Substitutions in a nanobody against a plasmid stabilization protein

The starting design is a nanobody (VHH) that cannot be placed with confidence on its target, a plasmid stabilization system protein from Actinomycetota. All structures and binding effects here are computed, not measured, and may be mistaken.

Target: MSRVELARRARKEIIDLDWPLSDAVVEALGLLKREPEAGRLLRGRLRGLWSLRVGTYRIIYQLDNDERVVRVLAVRHRSIASTTDPR

Starting design: EVQLVESGGRLVRTGGSLRLSCAASGSTSRILRFGWFRQAPGKEREVVALITLFTGHTWHADFVKGRFTISRDNAKNTVYLQMNSLKPEDTAVYYCAAAMLHDFRRYWGQGTQVTVSS

Folding the sequences together gives this model.
Amino acid sequence: MSRVELARRARKEIIDLDWPLSDAVVEALGLLKREPEAGRLLRGRLRGLWSLRVGTYRIIYQLDNDERVVRVLAVRHRSIASTTDPR
Amino acid sequence: EVQLVESGGRLVRTGGSLRLSCAASGSTSRILRFGWFRQAPGKEREVVALITLFTGHTWHADFVKGRFTISRDNAKNTVYLQMNSLKPEDTAVYYCAAAMLHDFRRYWGQGTQVTVSS
């Protein structure tokens, strides 16, 4: 099972989500503990990052298999998910 | 870990009022959101009202609109559900729930019975 860590930005974004999306995101973070590769590996400008779909939002994360850590960088609406690199 | 204890459920008459309380203890600094849910016999648990701790933003289901109000007391880590104009259809076990950031799970209380008689 991997450890899930939230970057400061991601934490704030999750806090601001309305129900029922907030519940879905929290459950998806739990899924990433069990299945860190449940998302999609990104290409292009966000190459090396992962994206997991939750409704109209995306969880953008880094996966460190050596340390068994999922580092969640952002939780973004799909319309802006690829506009900036959250690293 | 967080523990949630509901209180205040009892028998009331149609049209009556009741205030439920949910006291949280343990790792409370990581609570994102509190919620009140209810479950009548033979039915699925349904969301009644939610409150986000940092912003104070609240949400209420349409079936309780104007009758129920969620609120909180930050100093006591306590969340309330004020229930007015109660109907027999409001009869259910009411559960408090907390969504947590640190382990990404929802924690539930044991429930408190509300019975509304005609």
């Amino acid at each position: 099972m991997s450890r899930v860590e939230l970057a400061r930005r991601a934490r704030k974004e999750i806090i601001d989500l309305d129900w029922p999306l907030s519940d879905a995101v929290v459950e998806a973070l739990g899924l990433l503990k069990r299945e860190p590769e449940a998302g999609r590996l990104l290409r292009g400008r966000l190459r090396g990052l992962w994206s997991l779909r939750v409704g109209t939002y995306r969880i953008i994360y880094q996966l460190d298999n050596d340390e068994r850590v999922v580092r969640v960088l952002a939780v973004r609406h799909r319309s802006i998910a690829s506009t900036t690199d959250p690293r | 870990e967080v523990q949630l204890v509901e209180s205040g459920g009892r028998l009331v008459r149609t049209g009556g009022s009741l205030r439920l309380s949910c006291a949280a203890s343990g790792s409370t600094s990581r609570i994102l959101r509190f919620g009140w849910f209810r479950q009548a016999p033979g039915k699925e648990r349904e969301v009644v009202a939610l409150i986000t701790l940092f912003t104070g933003h609240t949400w209420h289901a349409d079936f309780v609109k104007g009758r129920f109000t969620i609120s909180r007391d930050n100093a006591k880590n306590t969340v309330y559900l004020q229930m007015n104009s109660l109907k027999p259809e409001d009869t259910a076990v009411y559960y408090c729930a907390a969504a947590m950031l640190h382990d990404f799970r929802r924690y539930w209380g044991q429930g408190t019975q509300v019975t509304v008689s005609s």

Each round tests a variant of the template, meaning the best design so far. Substitutions are always in the binder, whose residues are numbered sequentially rather than by an antibody scheme.

Would F104→W help or hurt the interaction with the target?

Prediction: Hurt. Neither version of this CDR3 position gives a reliable pose, so contacts cannot explain why the larger ring fares worse. The template keeps F104.

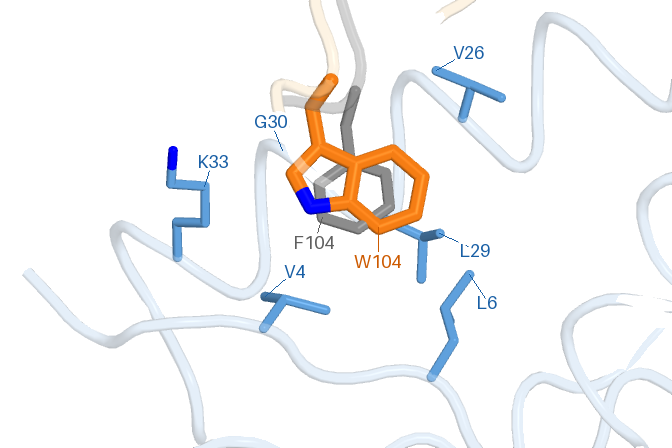
F104→W, with the old side chain gray, the new one orange and target residues, including V4, L6, V26 and L29, blue. Dashes in these pictures mark polar contacts in a single prediction; only those that persist from model to model count as bonds in the text.

True or false: the H102→S variant would outperform the template in binding the target.

Prediction: True, it would outperform it. The binder now takes a definite pose, although S102 in CDR3 makes no lasting contact with the target. The smaller side chain may help indirectly, by letting the loop settle. S102 is carried forward.

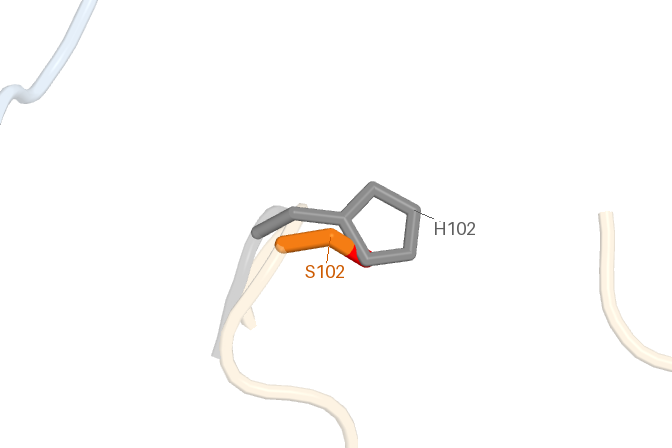
H102→S, with no target residue near enough to draw.

Is the A99→D variant worse at binding than the template?

Prediction: Yes, far worse. A99 in CDR3 just grazes the target's D23, and with aspartate there the pose becomes uncertain. Repulsion between two neighbouring negative charges is a likely cause. The template is unchanged.

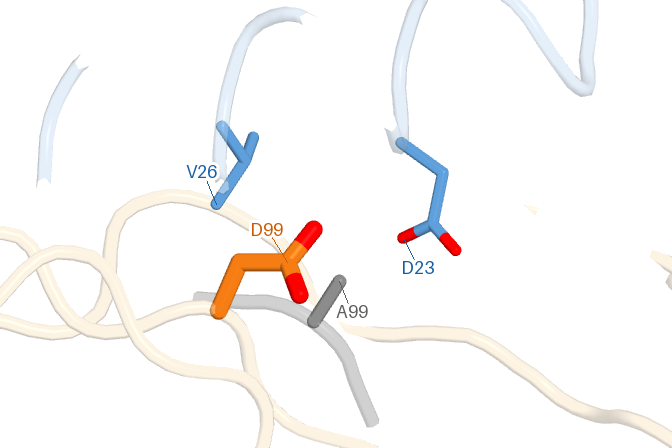
A99→D beside target D23 and V26.

Consider L32→N. Does it raise, lower, or preserve binding to the target?

Prediction: Lowers it sharply. L32 in CDR1 rests against I15 on a target helix, whereas the asparagine variant has no dependable pose. A polar amide is probably a poor partner for that hydrophobic side chain. L32 stays.

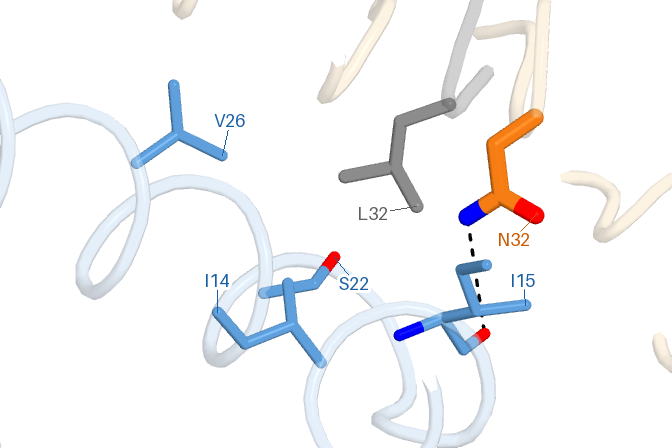
L32→N with target I14, I15, S22 and V26.

Would L32→Y + F104→K help or hurt the interaction with the target?

Prediction: Hurt, and badly. In the template, L32 meets target I15, while F104 lies on a hydrophobic patch formed by the target's strand residues V4 and L6 and helical L29. The variant cannot be placed reliably and is dropped. A charged lysine would seem ill suited to that patch, but this round cannot divide the blame.

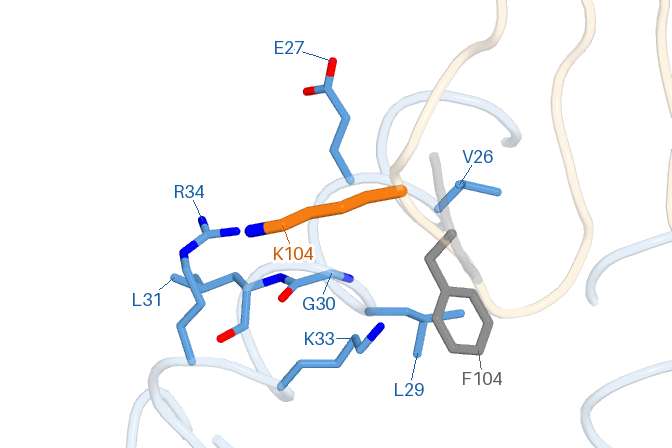
F104→K, with the variant laid onto the template's pose, near target residues including V26, L29 and K33.

True or false: the A99→L variant would bind the target better than the template does.

Prediction: True, it would. Where alanine only brushes target D23, leucine packs against both D23 and V26, and the binder's R33 gains a hydrogen bond to target S22. The longer, uncharged side chain plausibly fills space along the helix without the repulsion expected of aspartate. L99 joins the template.

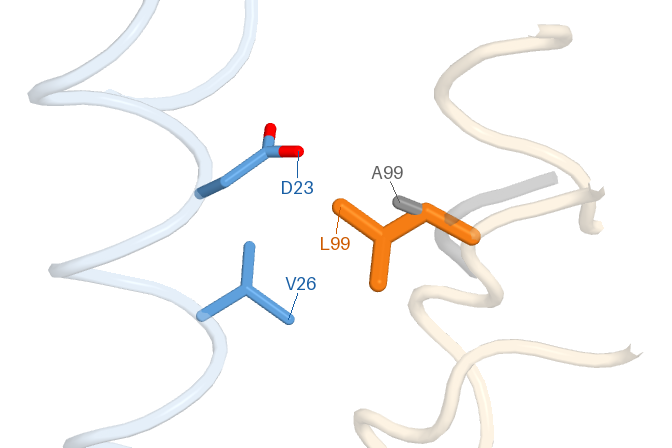
A99→L beside target D23 and V26.

Is the R33→I variant worse at binding than the template?

Prediction: Yes, much worse. R33 in CDR1 forms a hydrogen bond to target S22 and a salt bridge with D23. Isoleucine's side chain can make neither, which may be why the variant lacks a clear pose. R33 is retained.

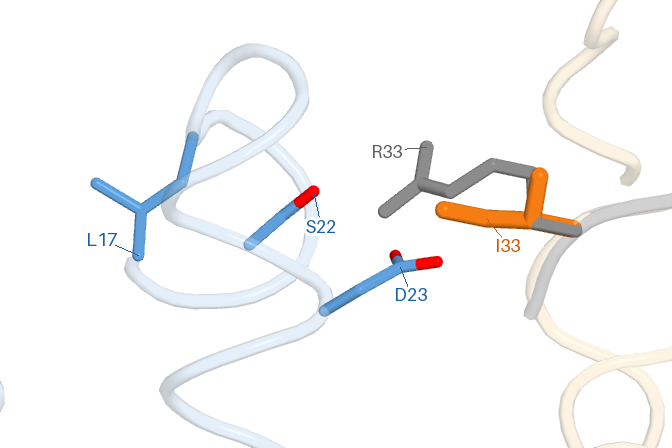
R33→I, with the variant laid onto the template's pose, near target L17, S22 and D23.

Consider R30→S + M100→S. Does the pair raise, lower, or preserve binding to the target?

Prediction: Raises it. Position 30 in CDR1 has no consistent target contact before or after, and position 100 in CDR3 only skims target V26 either way. The binder's F104 even loses its packing against target G30 and K33. The contacts do not explain the gain, and neither substitution can be credited alone. Both enter the template.

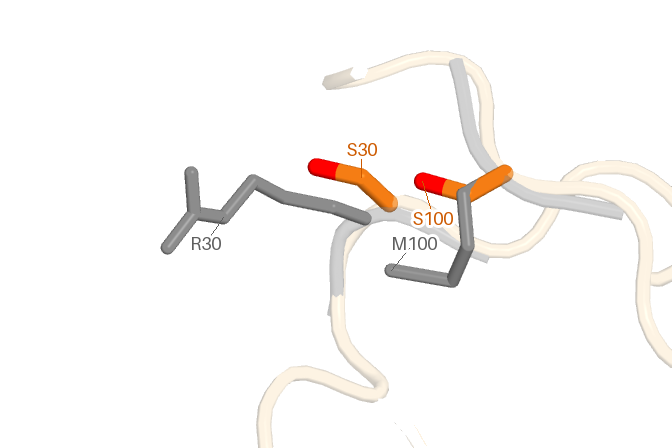
R30→S + M100→S, with no target residue close enough to show.

Would T28→V help or hurt the interaction with the target?

Prediction: Neither, really. Exchanging a hydroxyl for a methyl group seems to matter little at this CDR1 position, where neither residue keeps hold of the target. T28 stays.

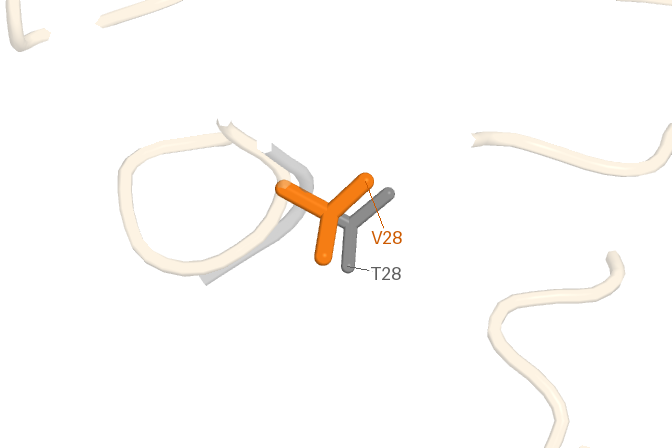
T28→V, with no target residue within drawing range.

True or false: the L32→Y variant would outperform the template in binding the target.

Prediction: False, it would underperform. Tyrosine packs against target V26 instead of leucine's partner, I15. Together with the asparagine round, this suggests that the site prefers a moderately sized aliphatic side chain against I15. The template keeps L32.

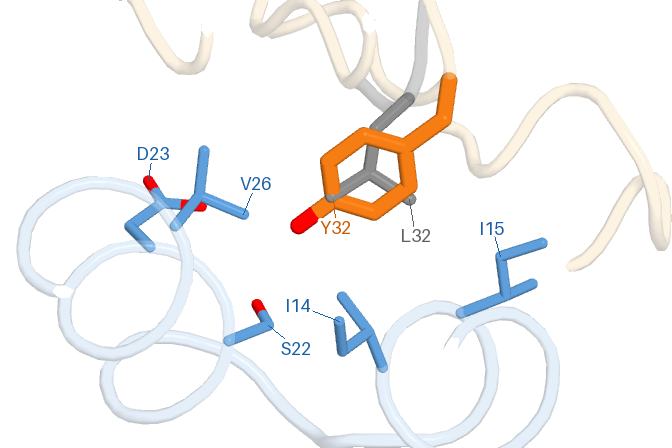
L32→Y with target I14, I15, S22, D23 and V26.

Is the F54→I variant worse at binding than the template?

Prediction: No, they're comparable. Either side chain at this CDR2 position lies against target I15, and the variant adds packing between binder L101 and target V26. An aromatic ring appears unnecessary here, but with no clear gain, F54 remains.

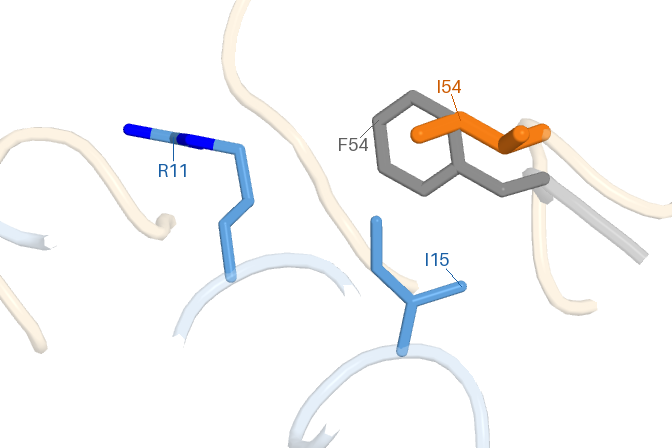
F54→I beside target R11 and I15.

Consider T52→N. Does it raise, lower, or preserve binding to the target?

Prediction: Raises it. T52 in CDR2 has no stable target contact, whereas asparagine forms a hydrogen bond to the backbone of target I15. Its amide reaches farther than threonine's hydroxyl, and the new bond may outweigh the loss of the one between binder R33 and target S22. N52 is carried forward.

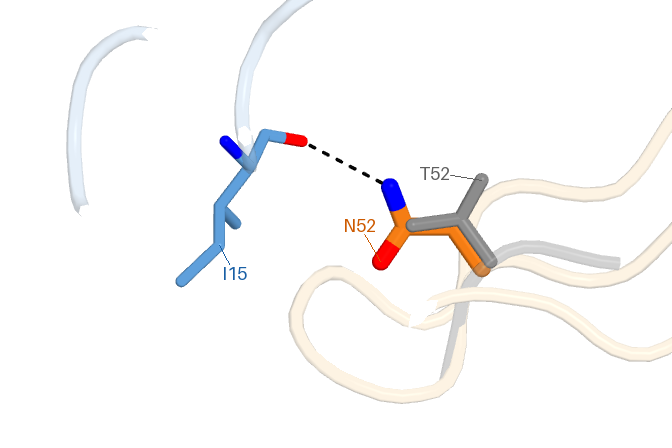
T52→N beside target I15.

Would R33→N + F104→I help or hurt the interaction with the target?

Prediction: Neither, really. R33's packing and salt bridge with target D23 give way to hydrogen bonds from N33 to S22 and D23. I104 keeps target V4 and L29, loses L6 and V26, and adds packing and a backbone hydrogen bond with K33. Binder L101 also meets target I15. Gains and losses may balance, though the separate effects are unknown. The template stands.

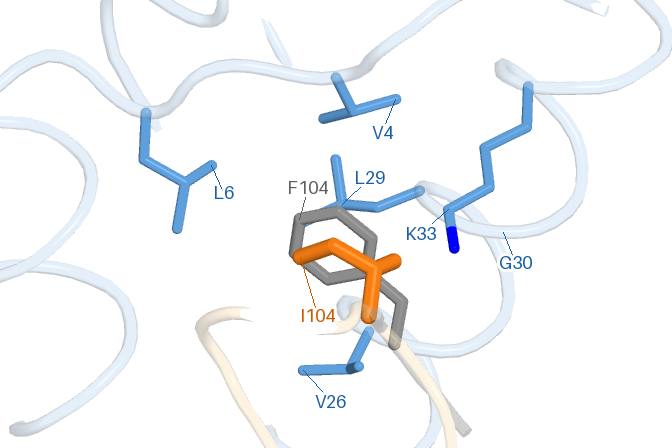
F104→I among target residues including V4, L6, L29 and K33.

True or false: the T28→V + D103→E variant would bind the target better than the template does.

Prediction: False, the two would tie. Position 28 still has no regular partner, and either acid at CDR3 position 103 makes only glancing contact with target K33. Neither substitution is kept.

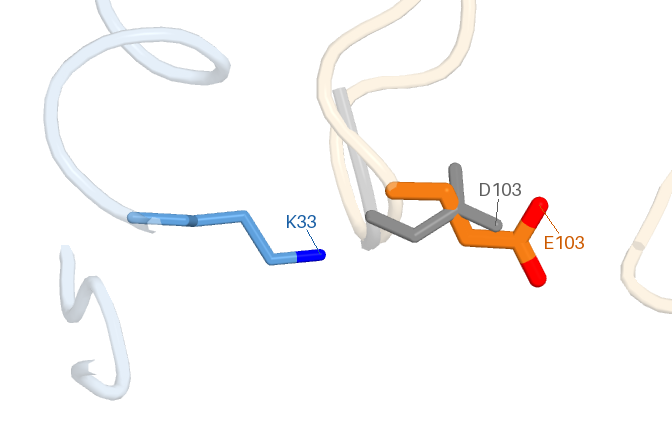
D103→E beside target K33.

Is the W59→Y variant worse at binding than the template?

Prediction: No, they're about level. Both residues at this CDR2 position pack against W19 in a target loop, so the smaller aromatic ring seems sufficient. W59 stays.

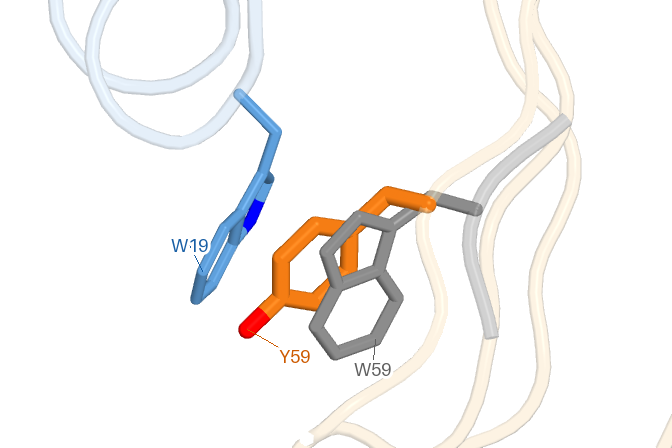
W59→Y beside target W19.

Consider R33→Y. Does it raise, lower, or preserve binding to the target?

Prediction: Preserves it. Tyrosine gives up arginine's contacts with target D23, but hydrogen bonds to the backbone of L17 and W19 and packs against W19 and S22. Binder F104 gains contact with target G30, while binder R106 loses its salt bridge to target E27. Like asparagine and unlike isoleucine, tyrosine offers replacement hydrogen bonds, which may explain why it is tolerated. The template keeps R33.

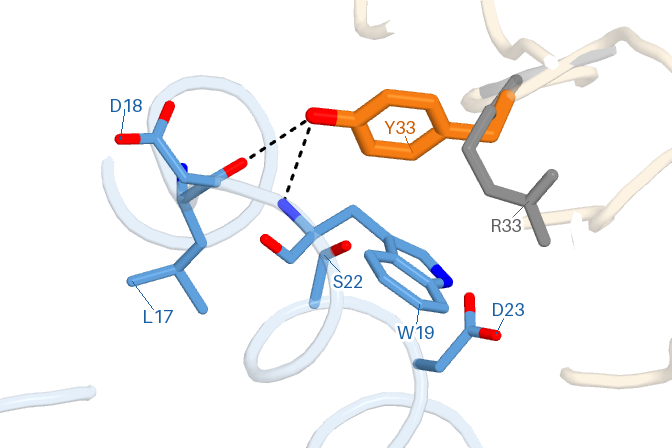
R33→Y with target L17, D18, W19, S22 and D23.

Would F54→D help or hurt the interaction with the target?

Prediction: Hurt. Aspartate still sits against target I15, so a lost contact is not the explanation. Since isoleucine is tolerated here, the likely cost is placing a charge against a hydrophobic surface. F54 stays.

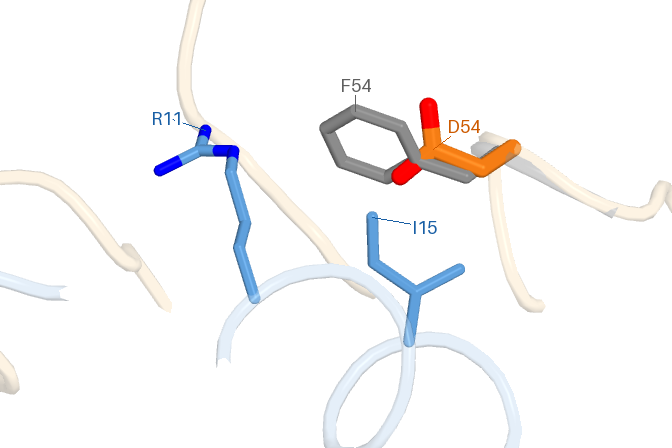
F54→D beside target R11 and I15.

The best design overall carries R30→S + T52→N + A99→L + M100→S + H102→S. It is predicted to bind far better than the start, and its interface is modelled with confidence.

Final design: EVQLVESGGRLVRTGGSLRLSCAASGSTSSILRFGWFRQAPGKEREVVALINLFTGHTWHADFVKGRFTISRDNAKNTVYLQMNSLKPEDTAVYYCAALSLSDFRRYWGQGTQVTVSS

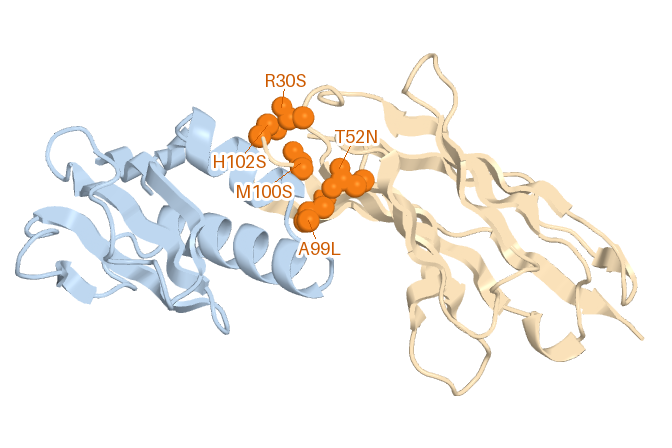
The whole final complex, with the target pale blue, the binder pale orange and the side chains that differ from the start as orange spheres.

Against this target, the predictions favor hydrophobic side chains at several sites. Target I15 takes leucine at binder position 32 and phenylalanine or isoleucine at 54. Target W19 is met by the binder's framework V47, its L50 and an aromatic residue at 59. In CDR3, L99 lies along target D23 and V26, while F104 covers V4, L6, V26 and L29.

They also favor well-placed polar groups: asparagine at 52 for the backbone of target I15, a hydrogen-bonding side chain at 33, and R106 paired with the target's acidic D23 and E27. Serine is preferred at 102, and at 30 and 100 as a pair, despite little direct contact. The choices predicted to weaken binding, and so to avoid, are aspartate at 54 or 99, asparagine or tyrosine at 32, isoleucine at 33, and tryptophan at 104, where lysine is also suspect but is never tested alone.